**Biochemist:** The target is a DUF3833 domain-containing protein from Aureimonas.

Target sequence: MKRRALCGAALAVSLGLLALPARAADDFSLRSFFAGHSVSGGEIRTLGLFRERFTARFEGQAKGDALDLDERFRFEDGPRLQRWHLVERGGRVTGTVETEDGEGKLQGPFPVSGTSGPDGAVLAYRGIAPGGGRWRFDFRHTITPRTDGTAGNRVRISRFGLPLAGARVTFAKSEAALAPHLADP

Starting nanobody, numbered sequentially along its chain: EVQLVESGGGLVQPGGSLRLSCAASGFTFSDYQMSWVRQAPGKGLEWVAVIFAAGGLTDYVDSVKGRFTISRDNAKKSLYLQMNSLRAEDTAVYYCARRTLISPNIIRGSSYVRGQGTLVTVSS

Predicted complex (target, then binder):
Amino acid sequence: MKRRALCGAALAVSLGLLALPARAADDFSLRSFFAGHSVSGGEIRTLGLFRERFTARFEGQAKGDALDLDERFRFEDGPRLQRWHLVERGGRVTGTVETEDGEGKLQGPFPVSGTSGPDGAVLAYRGIAPGGGRWRFDFRHTITPRTDGTAGNRVRISRFGLPLAGARVTFAKSEAALAPHLADP
Amino acid sequence: EVQLVESGGGLVQPGGSLRLSCAASGFTFSDYQMSWVRQAPGKGLEWVAVIFAAGGLTDYVDSVKGRFTISRDNAKKSLYLQMNSLRAEDTAVYYCARRTLISPNIIRGSSYVRGQGTLVTVSS
Repeated sequence: MKRRALCGAALAVSLGLLALPARAADDFSLRSFFAGHSVSGGEIRTLGLFRERFTARFEGQAKGDALDLDERFRFEDGPRLQRWHLVERGGRVTGTVETEDGEGKLQGPFPVSGTSGPDGAVLAYRGIAPGGGRWRFDFRHTITPRTDGTAGNRVRISRFGLPLAGARVTFAKSEAALAPHLADP
Repeated sequence: EVQLVESGGGLVQPGGSLRLSCAASGFTFSDYQMSWVRQAPGKGLEWVAVIFAAGGLTDYVDSVKGRFTISRDNAKKSLYLQMNSLRAEDTAVYYCARRTLISPNIIRGSSYVRGQGTLVTVSS
């Protein structure tokens, strides 16, 4: 008679229990992306006449629905601070941003509104750019996660509906992850 | 009229030290962040260090951290840069600078009011 030696059918599929839909790279949220340390690199273009590359370092603290985020820019003319307080709830974003002006004085807080979800976030406010003057502009950030774990941010800067400047930025969780995205535009 | 006058530059060997000074006038010095910026031969202007108006907070470009120290004396309206462990790549004209809101770029501009500069040459 048979000895069933062995099945040892390795139900290897530990994986078999993962019939759940894969979580795409879109467990994105502002809190999850920016909690702890992150970095960015980008370029701002103004009126088609001025182009400037910059980097930033981020330190974020997420607690509940809230994110406190310090964004420390490095421009050719030196560092600037932007300080965010954001609340994500029910697909909405509310909060404030404070921004260091061209004389090094922190301006604001400026009210921030927007939306967020697994496909990214949109943030809007009227304020100043880091290192900006006394004029206020309308800022719109469109943040889109990427499959490599980075995120893109397209920034539109306008006044009275007129597009005046824009920036293209990559966010990453490390300098190493950012490096491939710092190619010349 | 805002005036910034730098001094203390010179020729020094690698590993040496220099102390730069800046005398400020024509504005309320204690109200402003102050910076040192530099321009190496054939290159653009590079920010080196900043000190906040109260004097407690400082920041530096990575290439000089641990070697350079910015300081200020608000009573004397003076800004200083102590430069230690100098390297050949530190060779530049160094400018005392105050940031300003005036800029050709209405969105963000890095205009400095700066002096004539003081030359630092680091050479064997």

**Structural biologist:** The structures and binding effects here are all computed predictions, not measurements.

**Biochemist:** In the first trial, should the binder with Asp59Tyr and Arg99Lys bind worse than the starting design?

**Structural biologist:** Yes, it is predicted to bind far worse, so the starting design remains the current lead. Asp59 in CDR2 and Arg99 in CDR3 originally form salt bridges with target Arg74 and Glu100, respectively. Tyrosine removes a complementary charge, which may matter, but the variant cannot be placed reliably and neither mutation is isolated.

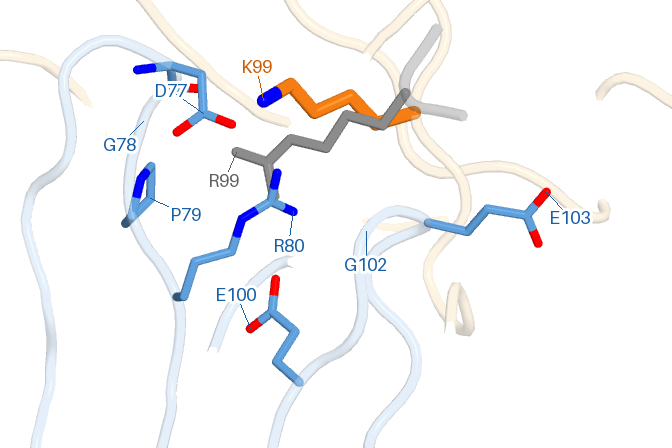
Arg99Lys is overlaid on the earlier pose near target Pro79, Arg80 and Glu100, with the old side chain gray, the new orange and target residues blue. In every panel, a dashed line is a polar contact in that particular model; some don't hold up in repeat predictions, and the text doesn't count them.

**Biochemist:** What do Leu57Gly and Ile102Thr do to binding?

**Structural biologist:** They greatly strengthen predicted binding, and both carry forward. Leu57 in CDR2 has no stable contact, while glycine just grazes target Arg72. Position 102 in CDR3 has no lasting partner either way. Elsewhere, binder Tyr32 gains packing against target Glu103 and Lys105, and binder Gln33 a hydrogen bond to target Pro79's backbone. The benefit may be indirect, through how the loops settle.

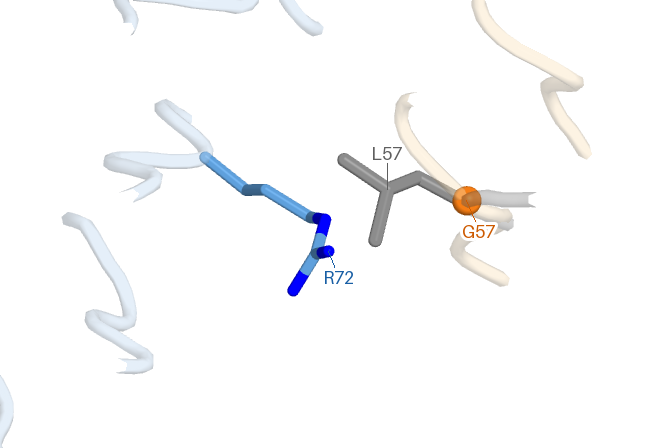
Leu57Gly is shown near target Arg72, with the old binder overlaid on the new pose.

**Biochemist:** Would Leu101Ser and Ile107Ser hurt how this binder sticks?

**Structural biologist:** No, they are predicted to help, and this becomes the current lead. In CDR3, Ser101 keeps leucine's contact with target Gly102 but drops Glu103 and Gly133, while Ser107 gives up packing on target Phe137 and Leu164. Gains elsewhere may outweigh those losses: binder Asp31 forms a salt bridge with target Lys105, and binder Arg108 settles against target Asp77 and Gly131.

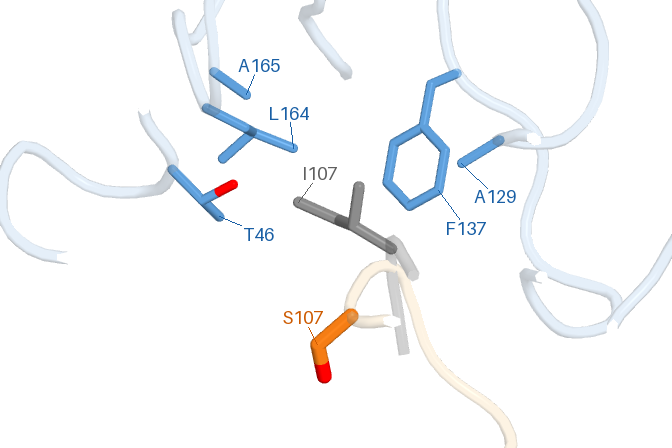
Ile107Ser is shown near target Phe137 and Leu164.

**Biochemist:** What is the expected affinity change for Gly55Asp with Ile106Ser?

**Structural biologist:** A predicted decrease, so neither is kept. Gly55 in CDR2 only brushes target Asp70 and Arg83. Aspartate pairs with target Arg72 but brings its negative charge near Asp70, and neighboring binder backbone bonds to target Arg72 and Arg83 disappear. Ser106 also loses isoleucine's packing on target Phe137, so either mutation could contribute.

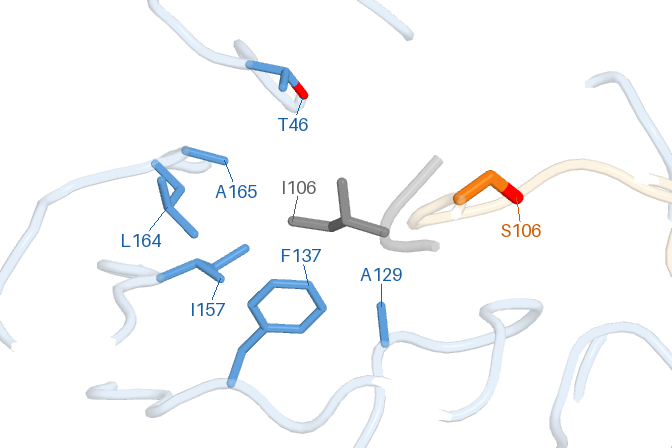
Ile106Ser is shown near target Phe137, Ile157 and Leu164.

**Biochemist:** Should Arg99Asn with Asn105Gln bind worse than the current lead?

**Structural biologist:** No, predicted binding is about the same, and the lead stays. Asn99 still touches target Glu103 but loses arginine's contacts with Asp77 and Arg80. In CDR3, Gln105 trades a backbone hydrogen bond with target Gly133 for bonds to the Arg134 and Trp135 backbones, plus local packing. Gains and losses may cancel.

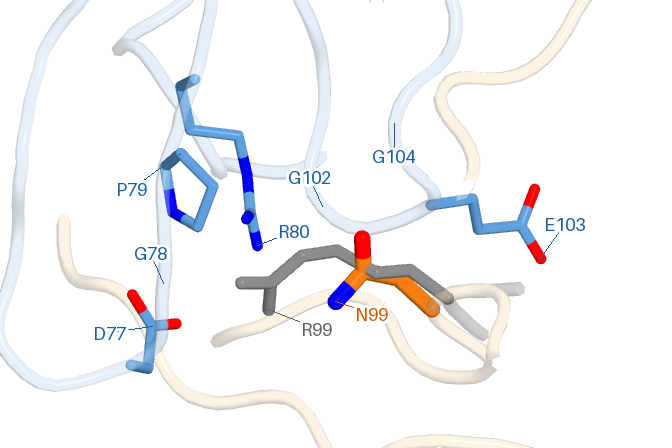
Arg99Asn is shown near target Asp77, Arg80 and Glu103.

**Biochemist:** What do Asp59Leu and Arg99Glu do to binding?

**Structural biologist:** They weaken predicted binding sharply and are dropped. Leucine cannot keep Asp59's salt bridge to target Arg74, and glutamate puts a negative charge where Arg99 meets the acidic target residues Asp77 and Glu103. Both are plausible penalties, though there is no dependable pose to check.

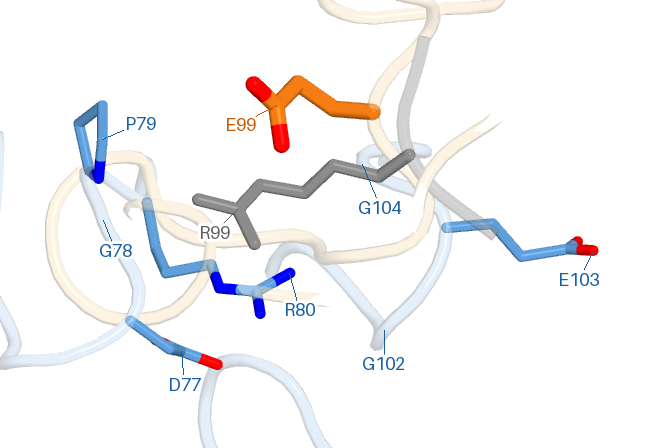
Arg99Glu is overlaid on the earlier pose near target Asp77, Arg80 and Glu103.

**Biochemist:** Would Gln33Ser and Gly55Lys hurt binding?

**Structural biologist:** No, no real effect is predicted, so the lead is unchanged. Ser33 in CDR1 loses glutamine's bond to target Pro79 but preserves hydrogen bonds to Glu100 and Gly104, which may suffice. Lys55 bonds through its backbone to target Arg83, which glycine only skims.

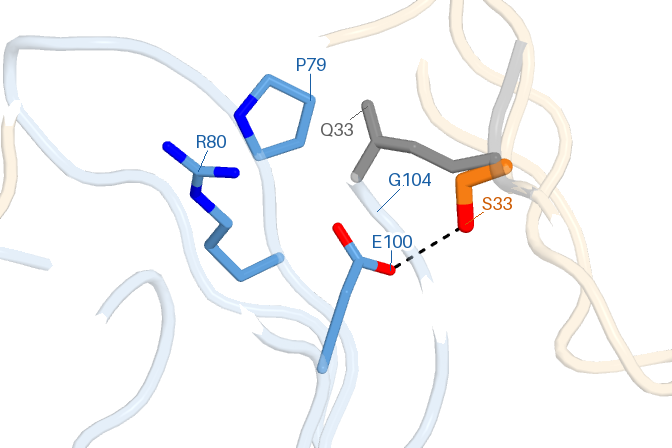
Gln33Ser is shown near target Pro79, Glu100 and Gly104.

**Biochemist:** What affinity change is expected for Ile106Ser with Gly109Ser?

**Structural biologist:** None to speak of in the predictions, and neither carries forward. Ser106 again loses target Phe137, while Ser109 in CDR3 grazes target Asp77, as glycine does, and also Arg80. The Phe137 contact looks dispensable, which points toward Gly55Asp as the earlier liability.

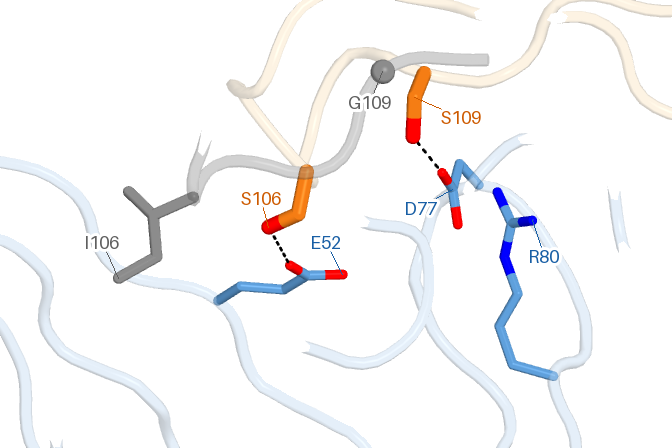
Ile106Ser and Gly109Ser are shown with target Glu52, Asp77 and Arg80, with the old binder overlaid on the new pose.

**Biochemist:** Should Gly55Asp with Arg108Phe bind worse than the current lead?

**Structural biologist:** Yes, it is predicted to be worse and is set aside. Arg108 in CDR3 forms a salt bridge with target Glu52, bonds to the Pro130 backbone and rests against Phe75. Phenylalanine cannot supply those polar interactions and makes only glancing contacts. Asp55 again sits near target Asp70, with the same backbone bonds lost, so the blame may be shared.

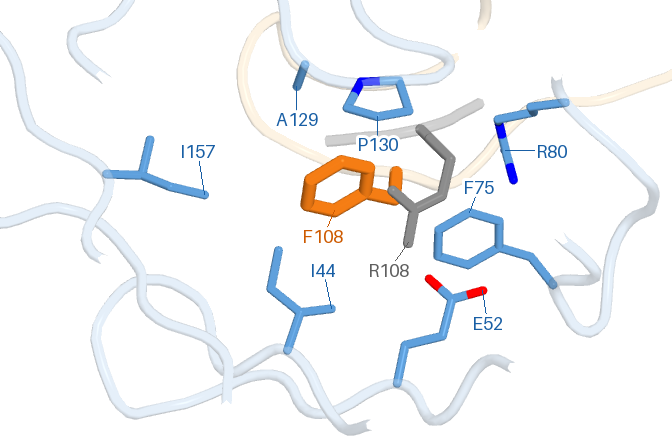
Arg108Phe is shown near target Glu52, Phe75 and Pro130.

**Biochemist:** What do Gly55Lys and Arg99Lys do to binding?

**Structural biologist:** Nothing notable; predicted binding holds steady and the lead stands. Lys55, like glycine, hardly reaches target Arg83. Lys99 keeps arginine's charge, its bond to target Asp77's backbone and its packing on Glu103. That tolerance suggests Asp59Tyr is the main problem in the first trial, although the surrounding sequence differs.

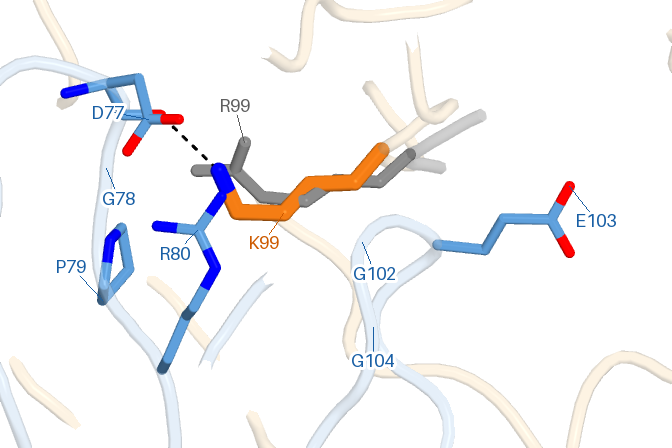
Arg99Lys is shown near target Asp77, Gly78 and Glu103.

**Biochemist:** Would Phe52Val and Ile106Thr hurt how it sticks?

**Structural biologist:** Yes, they are predicted to hurt badly, and both are dropped. Phe52 in CDR2 lies against target Arg72, Pro79, Arg80, Leu81 and Glu100, while Ile106 touches target Phe137. The variant has no trustworthy pose. Since position 106 can tolerate serine, losing the aromatic ring is the likelier cause.

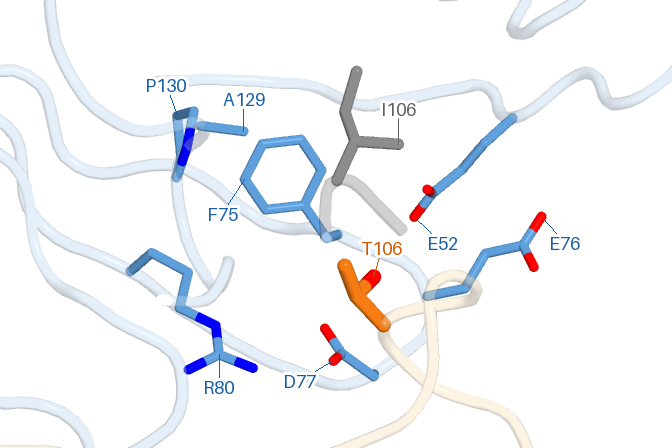
Ile106Thr is overlaid on the earlier pose with target Glu52, Phe75 and Pro130.

**Biochemist:** What is the expected affinity change for Phe52Val with Ser101Thr?

**Structural biologist:** A large predicted decrease, so the lead stays. Again the new contacts are uncertain. Ser101 touches only target Gly102, whereas valine is probably too small to cover Phe52's broad patch around target Pro79. Two steep losses sharing Phe52Val implicate it without isolating it.

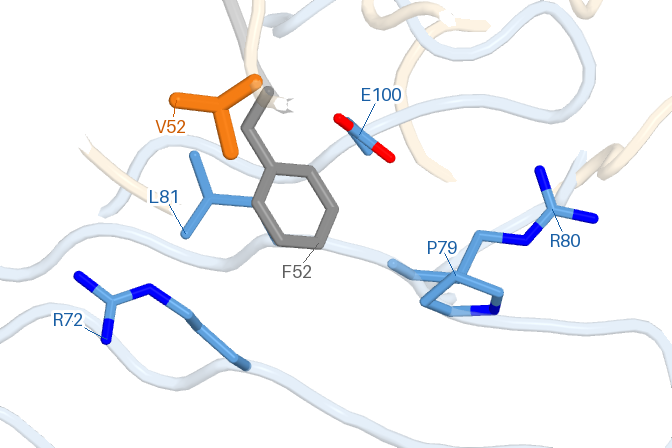
Phe52Val is overlaid on the earlier pose near target Arg72, Pro79 and Leu81.

**Biochemist:** Should Gln33Asn with Gly55Leu bind worse than the current lead?

**Structural biologist:** Yes, far worse by prediction, and neither is kept. Asn33 retains bonds to target Glu100 and Gly104 but loses Pro79, much as the tolerated serine does. Leu55 turns a light touch on target Arg83 into packing. Binder Asp31 loses target Lys105 and binder Phe52 loses target Pro79, but other contacts form, so the size of the drop is not clearly explained.

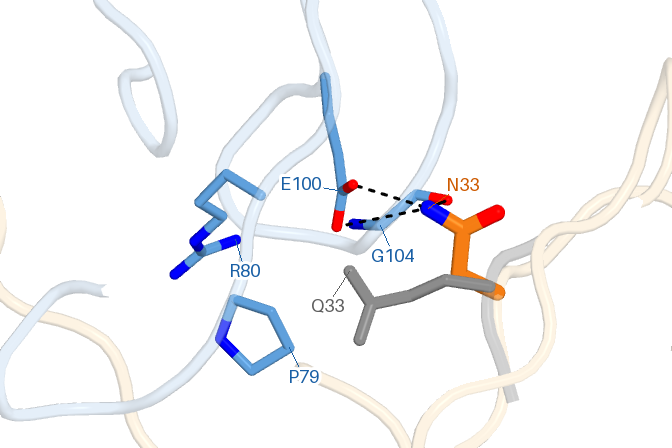
Gln33Asn is shown near target Pro79, Glu100 and Gly104.

**Biochemist:** What do Gly56Lys and Ile106Met do to binding?

**Structural biologist:** They weaken predicted binding and are not retained. Met106 extends isoleucine's packing from target Phe137 to Ile157 and Leu164. In CDR2, however, Lys56 loses glycine's backbone bond to target Arg72, and binder Ala54 loses its bond to target Arg83. The loop may need a shape that glycine adopts more easily.

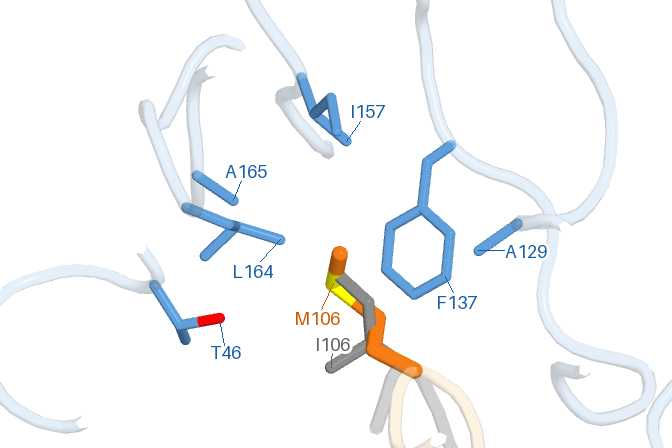
Ile106Met is shown near target Phe137, Ile157 and Leu164.

**Biochemist:** Would Gly57Leu and Ser111Thr hurt binding?

**Structural biologist:** No, little effect is expected, and the lead holds. Where glycine grazes target Arg72, the restored leucine rests on Asp70 and Leu81. Binder Ala54 and Gly56 lose their backbone bonds, while binder Thr58 gains one to target Arg72. Position 111 in CDR3 has no stable contact either way. Glycine at 57 thus seems unnecessary in this setting.

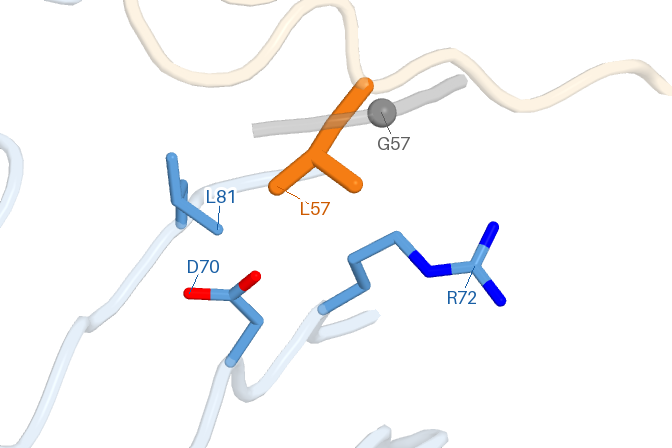
Gly57Leu is shown near target Asp70, Arg72 and Leu81.

**Biochemist:** Which design comes out best overall?

**Structural biologist:** The one carrying Leu57Gly, Leu101Ser, Ile102Thr and Ile107Ser. It has a confidently modeled interface and is predicted to bind far better than the start.

Final sequence: EVQLVESGGGLVQPGGSLRLSCAASGFTFSDYQMSWVRQAPGKGLEWVAVIFAAGGGTDYVDSVKGRFTISRDNAKKSLYLQMNSLRAEDTAVYYCARRTSTSPNISRGSSYVRGQGTLVTVSS

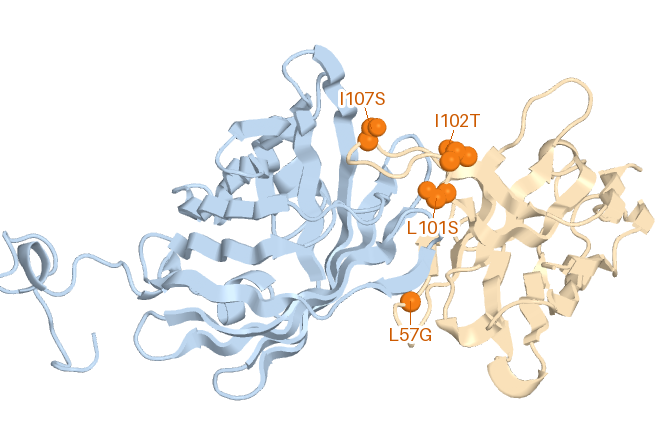
The final complex shows the target in pale blue and the binder in pale orange, with side chains that differ from the start as orange spheres.

**Biochemist:** So what does this target want from a binder?

**Structural biologist:** The predictions favor an aromatic residue at binder position 52 against the target's Pro79 patch, an acid at 59 facing target Arg74, and arginine at 108 reaching target Glu52. Glutamine or serine at binder position 33 supplies hydrogen bonds to target Glu100 and Gly104, and glycine at 56 appears to support CDR2's backbone bonds. Binder position 99 accepts arginine, lysine or asparagine, while small polar residues suit 101, 102 and 107. Hydrophobic packing around target Phe137 seems optional.

The predictions disfavor binders that shrink Phe52, remove the charge at 59 or 108, or place an acid at 55 or 99, as well as Gln33Asn combined with Gly55Leu. Because the mutations come in pairs, each preference at a single position remains an inference.